Side-chain edits to a minibinder against an ESX-1 secretion-associated protein

The target was an ESX-1 secretion-associated protein from Streptosporangiaceae: MRRRAHELRECARRARSIAEGLGPCLDQAVSLATAKDAWQGWYAHEITGRLTDRQRGLRGMATQLVNDAGSWIAEADRLEQAADKAGKEAKAGR

The starting design was an 89-residue minibinder: DDDDIKDKLIRRVKDLIILILAIVIDQTDDEEIRRELEEIIKIFKGDGVLDLEEIKEILDIIVKHEDNEKIKKFLKIILEEIERIIKKL

Backbone model:
């Protein structure tokens, strides 16, 4: 139980760390790619639309990573509580 | 199980990198490079191993051949993000 809780917290930390960098990177990349002089003519509308869709998708994935991290921390808390209770009951039941 | 948690994180990161590569595909007009990136995406969707050094090599080639300085800067930011994700994984 405690070893699994540690692994859940470590995976949660990694997921949050990955998600935290996505917002600033995405904002900077979209700004550069949608600058008026980056693309010209009829392709500009299609490229801008696709990039906006990708930006929305990446924001969704960052949210998924944060939600997964929260779920993994909650499970780790639950496992530690169960391990603490089991230890107290084993001691009491003797 | 422990492998379930690590597998879920890896799958989320694969989906993230697939979407980032789709952004690069949207920005390139080189059909051969587009095809190569699409093949990498197909491998990732099919439970293939995440070969991040190969992705880095392809992106470095794309950056070197891009003449538009704003698009080149965009591609460099994307490459740095992929490297950051690799180091965090």
């Amino acid at each position: 139980m405690r070893r699994r809780a540690h692994e859940l917290r470590e995976c949660a930390r990694r997921a949050r760390s990955i998600a935290e960098g996505l917002g600033p990177c995405l904002d900077q990349a979209v700004s550069l790619a949608t600058a008026k002089d980056a693309w010209q003519g009829w392709y500009a509308h299609e490229i801008t639309g696709r990039l906006t869709d990708r930006q929305r998708g990446l924001r969704g994935m960052a949210t998924q990573l944060v939600n997964d991290a929260g779920s993994w921390i909650a499970e780790a808390d639950r496992l530690e509580q169960a391990a603490d209770k089991a230890g107290k009951e084993a001691k009491a039941g003797r | 199980d422990d492998d379930d948690i690590k597998d879920k994180l890896i799958r989320r990161v694969k989906d993230l990198i697939i979407l980032i590569l789709a952004i690069v595909i949207d920005q390139t007009d080189d059909e051969e490079i587009r095809r190569e990136l699409e093949e990498i995406i197909k491998i990732f969707k099919g439970d293939g191993v995440l070969d991040l050094e190969e992705i880095k090599e392809i992106l470095d080639i794309i950056v070197k051949h891009e003449d538009n300085e704003k698009i080149k800067k965009f591609l460099k930011i994307i490459l740095e993000e992929i490297e950051r994700i690799i180091k965090k994984l």

The site was mostly helical. Binder helix 1 ran from target Leu8, Cys11 and Trp72, past Met61 and Leu58, to Arg54 and Arg50. Binder helix 4 followed the target from Ile18 through Cys25 and Leu32 to a loop holding Trp39. All structures and binding effects described here were computed, and none was measured in a laboratory. Each edit was made on the best design so far, called the working design.

The first edit was D26V in helix 1, where Asp26 lay against target Arg50 and formed a salt bridge with target Arg54. It likely made the binder much looser than the starting design. No reliable bound arrangement emerged. Valine cannot pair with an arginine, so the loss of the negative charge was a plausible cause.

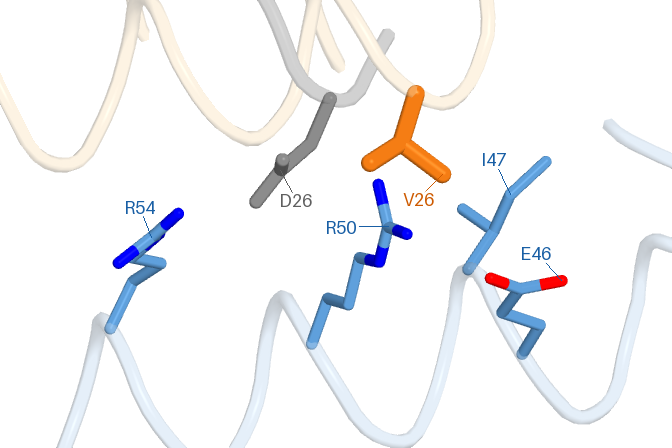
D26V is overlaid on the earlier pose, with the old side chain gray, the new one orange, and target Glu46, Ile47, Arg50 and Arg54 blue. These views use one predicted model apiece and draw its polar contacts as dashes; only those that persist from model to model count as bonds in the text.

I85D changed a helix 4 isoleucine that rested on target Ile18. Carrying it, the modelled complex appeared far less stable than the working design, and the binder could not be placed with confidence. A carboxylate pressed against a hydrophobic patch gives up water without gaining a partner, which probably explained the result.

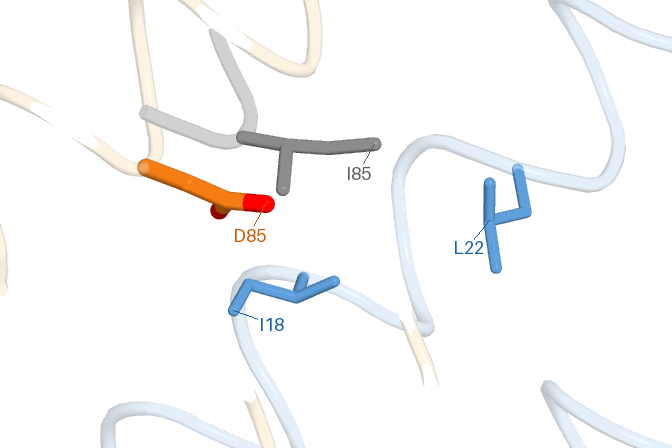
I85D is overlaid on the earlier pose beside target Ile18 and Leu22.

D1E+F74W altered the binder's first residue, which had a backbone hydrogen bond with target Arg4, and a helix 4 phenylalanine that touched target Ala29 and Leu32. The pair was a predicted setback for binding. Glu1 formed a salt bridge with target Arg4 and Trp74 added target Gln28, but binder Arg84 lost its hydrogen bonds to the target backbone and binder Asp26 left target Arg50. The larger ring may have shifted helix 4, though neither edit was tested alone.

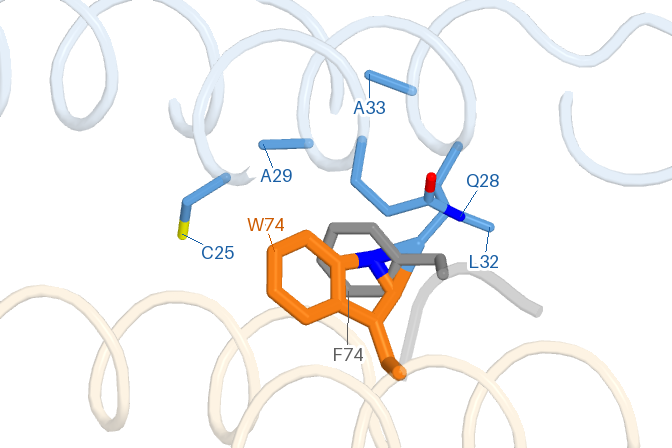
F74W is shown with target Cys25, Gln28, Ala29, Leu32 and Ala33.

I78A shortened a helix 4 residue that had no consistent contact with the target. Predicted affinity stood below that of the working design. Ala78 made no steady contact either, while binder Arg84 lost its hold on target Ser17, Ile18 and Gly21. The isoleucine may have supported the binder's own packing, keeping helix 4 in position.

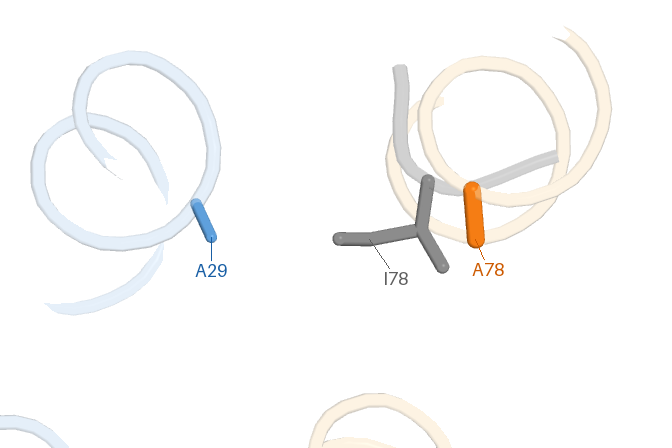
I78A is shown near target Ala29.

I20Y put an aromatic ring in helix 1, where Ile20 only grazed target Leu58. It likely made the binder much looser than the working design, and no dependable pose was found. Light contact need not mean spare room, and tyrosine was probably too bulky or too polar for this spot.

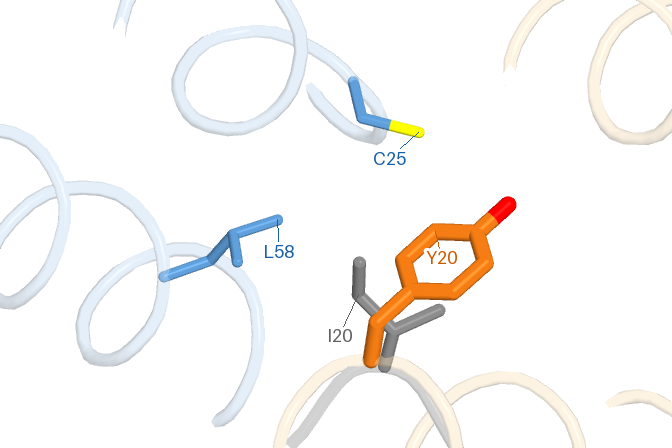
I20Y is shown with target Cys25 and Leu58.

D1R reversed the charge of binder Asp1, which had the backbone hydrogen bond with target Arg4. The modelled complex appeared about as stable as the working design. Arg1 hardly reached that target arginine, suggesting that the terminal contact contributed little.

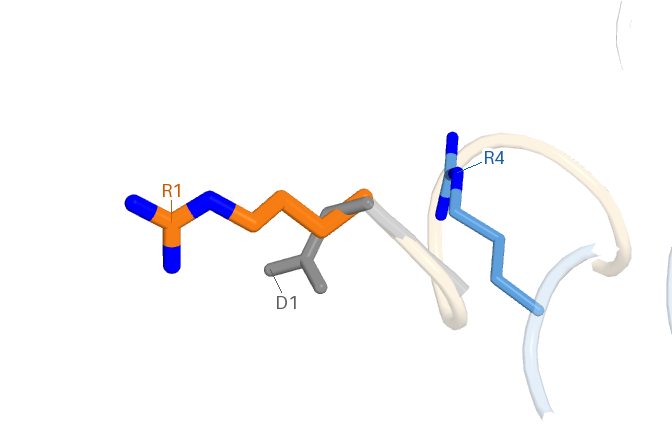
D1R is shown beside target Arg4.

K6Q removed the charge from a helix 1 lysine that brushed target Cys11. It was predicted to be a neutral change for binding. Gln6 made the same faint contact, so the charge seemed dispensable. The starting sequence remained the working design.

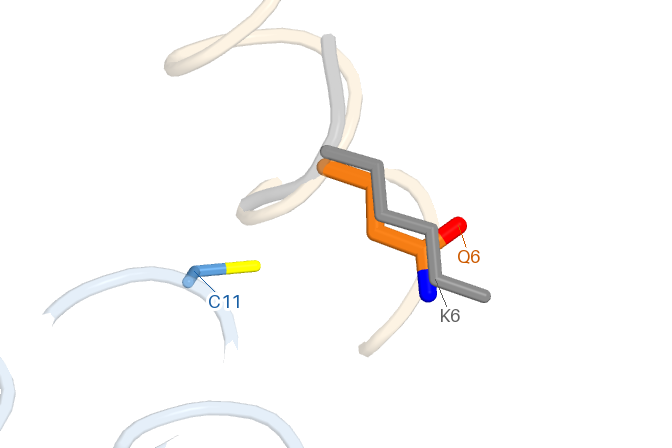
K6Q is shown beside target Cys11.

E81M replaced a helix 4 glutamate that sat against target Cys25. Computed affinity rose above that of the working design, and the edit was kept. Met81 still touched that cysteine. Binder Phe74 gained target Leu51, binder Asp4 formed a salt bridge with target Arg4, and binder Lys70 bonded to the backbone of target Asp37, although binder Arg84 lost contacts. Methionine probably suited this largely nonpolar surface better than a charged side chain did.

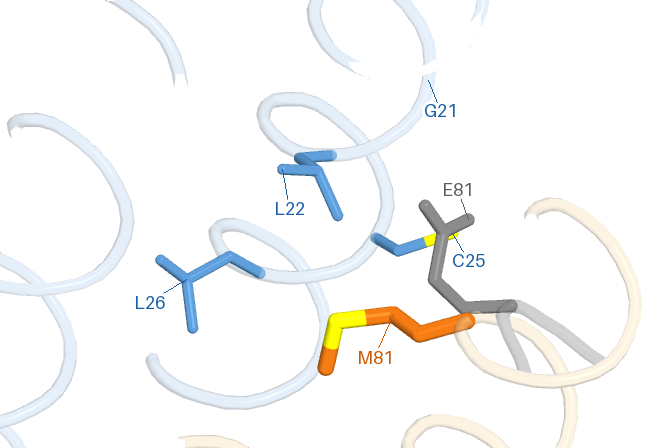
E81M is shown with target Gly21, Leu22, Cys25 and Leu26.

K6A trimmed binder Lys6, which now lightly touched target Glu7 and Cys11. It likely made the binder looser than the working design. Ala6 still skimmed the cysteine, and contacts shifted elsewhere, with gains along helix 1 but loss of the bridge from binder Asp4 to target Arg4. Since glutamine had been tolerated earlier, length may have mattered more than charge, but the local contacts did not explain the drop.

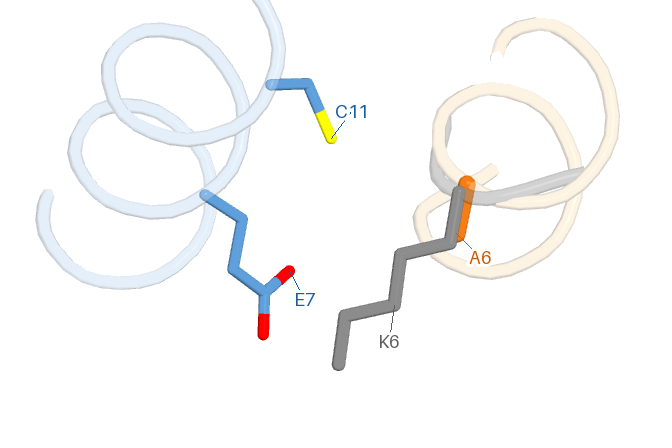
K6A is shown with target Glu7 and Cys11.

L19V shortened a helix 1 leucine lying across target Gly57, Leu58 and Met61. With it, the modelled complex appeared more stable, so it joined E81M in the working design. Val19 touched target Arg54, Leu58 and Met61, and binder Ile23 gained target Leu51. The smaller hydrophobic side chain may have let the helices settle together more comfortably.

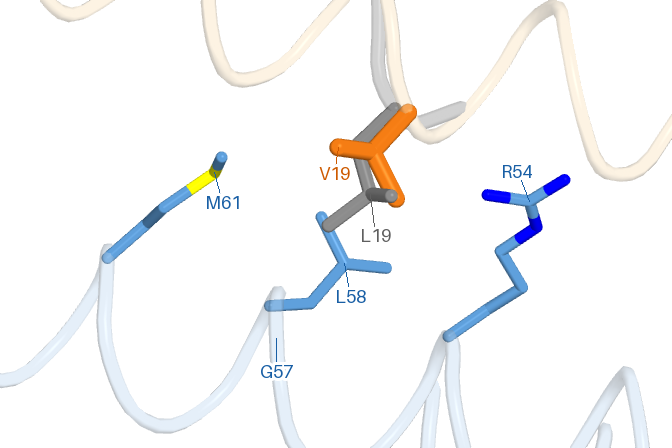
L19V is shown with target Arg54, Gly57, Leu58 and Met61.

I5P+K70M changed both ends of the interface. Ile5 in helix 1 touched target Arg4, Leu8, Cys11 and Trp72, while Lys70 in helix 4 touched target Ala38 and held target Asp37 by a salt bridge and a hydrogen bond to its backbone. The pair was predicted to be neutral for binding and was not kept. Pro5 retained all those partners but Arg4, and Met70 lay on target Leu32 and Ala38. Nonpolar packing may have made up for the lost polar bonds.

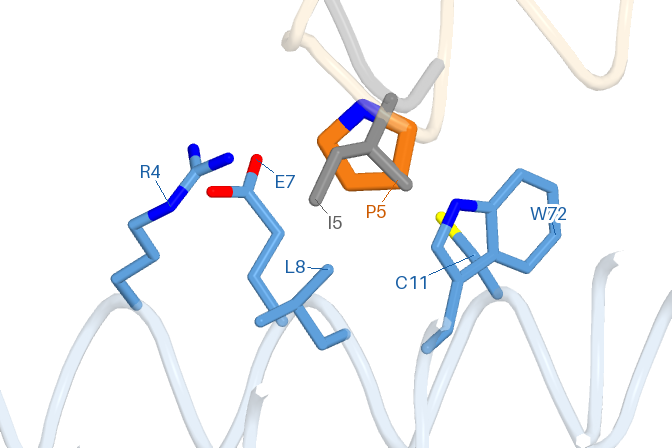
I5P is shown with target Arg4, Glu7, Leu8, Cys11 and Trp72.

K70M was then made alone, again replacing the lysine that engaged target Asp37 and Ala38. Predicted affinity stood about level with that of the working design, which stayed unchanged. Met70 touched only target Ala38. The salt bridge apparently offered little net advantage, as is common for ion pairs exposed to water.

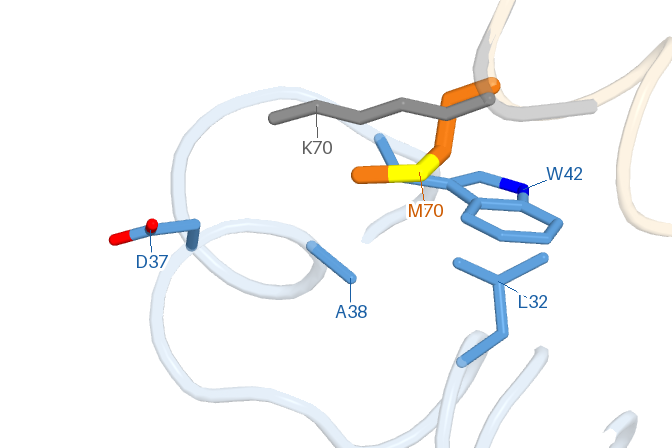
K70M is shown with target Leu32, Asp37, Ala38 and Trp42.

Q27I+K70M combined that same lysine replacement with an edit to helix 1, where Gln27 made glancing contact with target Trp39 and Ile47. The pair was a predicted improvement for binding, and both edits entered the working design. Ile27 had no persistent target contact, but Met70 now reached target Leu32, Ala38 and Trp39, and binder Phe74 gained target Leu32. Because K70M alone had been neutral, Q27I seemed necessary for the gain, perhaps by adjusting how the binder's helices sat near the target loop. Whether it would have helped without Met70 was not tested.

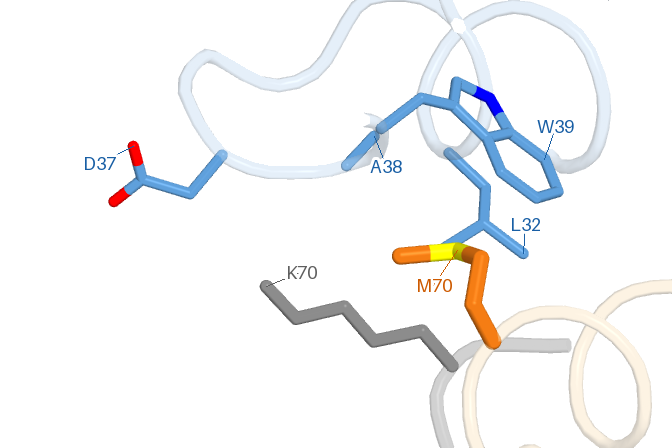
K70M is shown with target Leu32, Asp37, Ala38 and Trp39.

K73A cut back a helix 4 lysine that leaned on target Leu32. It likely left the binder neither tighter nor looser, and was not carried forward. Ala73 kept the contact, suggesting that the lysine's long chain and charge added little.

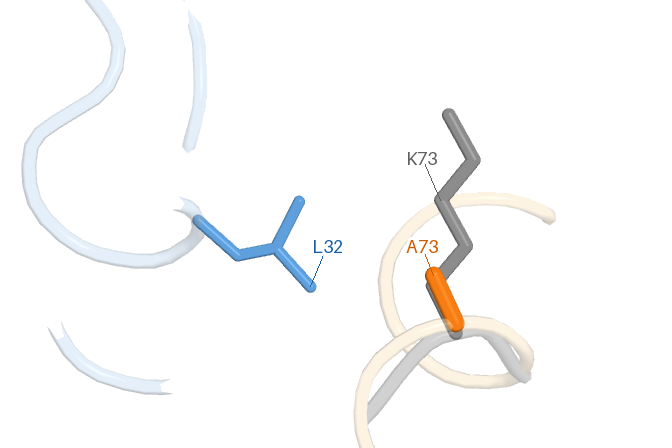
K73A is shown beside target Leu32.

I77A, one turn along the same helix, reduced an isoleucine that covered target Cys25, Gln28 and Ala29. The modelled complex appeared less stable than the working design. Ala77 reached only target Ala29, and binder Met70 and Phe74 both lost target Leu32. The isoleucine's bulk probably filled space at the interface and helped seat its neighbours.

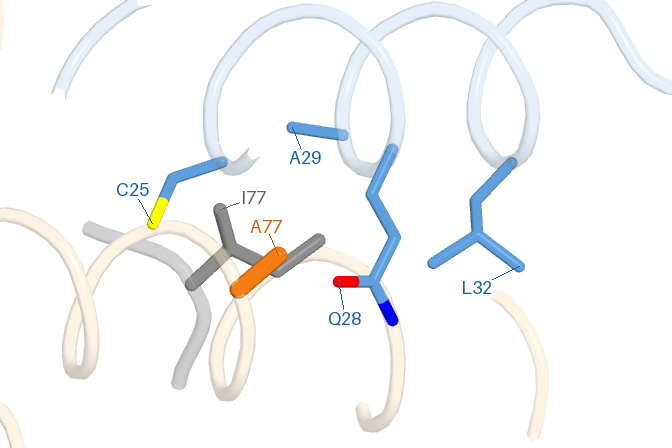
I77A is shown with target Cys25, Gln28, Ala29 and Leu32.

I5P was made alone, at the binder isoleucine nestled among target Leu8, Cys11 and Trp72. It was a neutral change for predicted binding and was not adopted. Pro5 kept the same partners. Proline is often tolerated in the first turn of a helix, where its missing amide hydrogen matters little, and that may have applied here.

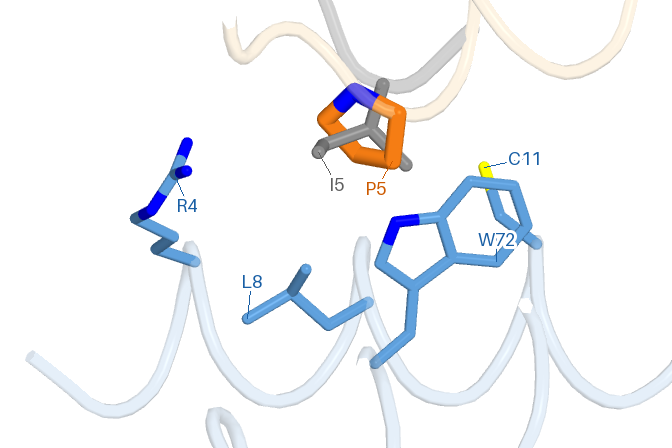
I5P is shown with target Arg4, Leu8, Cys11 and Trp72.

The best design overall carried L19V+Q27I+K70M+E81M. It was predicted to bind far better than the starting design, with a confidently modelled interface.

Its sequence was: DDDDIKDKLIRRVKDLIIVILAIVIDITDDEEIRRELEEIIKIFKGDGVLDLEEIKEILDIIVKHEDNEMIKKFLKIILEMIERIIKKL

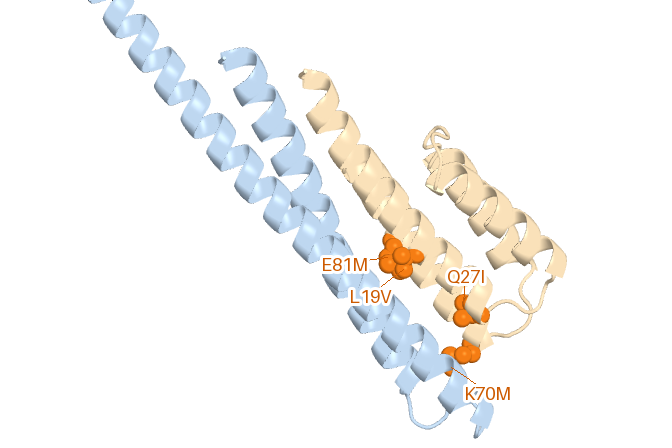
The whole final complex is shown with the target pale blue, the binder pale orange, and the side chains that differ from the start as orange spheres.

Taken together, the predictions favored two binder helices presenting closely fitted hydrophobic side chains, with an acidic residue facing target Arg50 and Arg54. On helix 1, that meant Asp26 for those arginines, a compact Val19 against target Leu58 and Met61, and isoleucine at position 20. Binder Leu9, Leu16 and Arg12, the last paired with target Asp68, also lined the interface but were never varied.

On helix 4, the predictions favored Met81 against target Leu22, Cys25 and Leu26, the full bulk of Ile77 and Ile78, and a nonpolar Ile85. Binder Phe74 stayed over target Ala29 and Leu32, and Met70 at the target's Trp39 loop was favored when accompanied by binder Ile27. Binder positions 1, 5 and 73 were more forgiving. The changes to avoid in the binder, by these predictions, were losing the acid at 26, placing an acid at 85, putting a large aromatic at 20, trimming 6, 77 or 78 to alanine, and combining Glu1 with Trp74.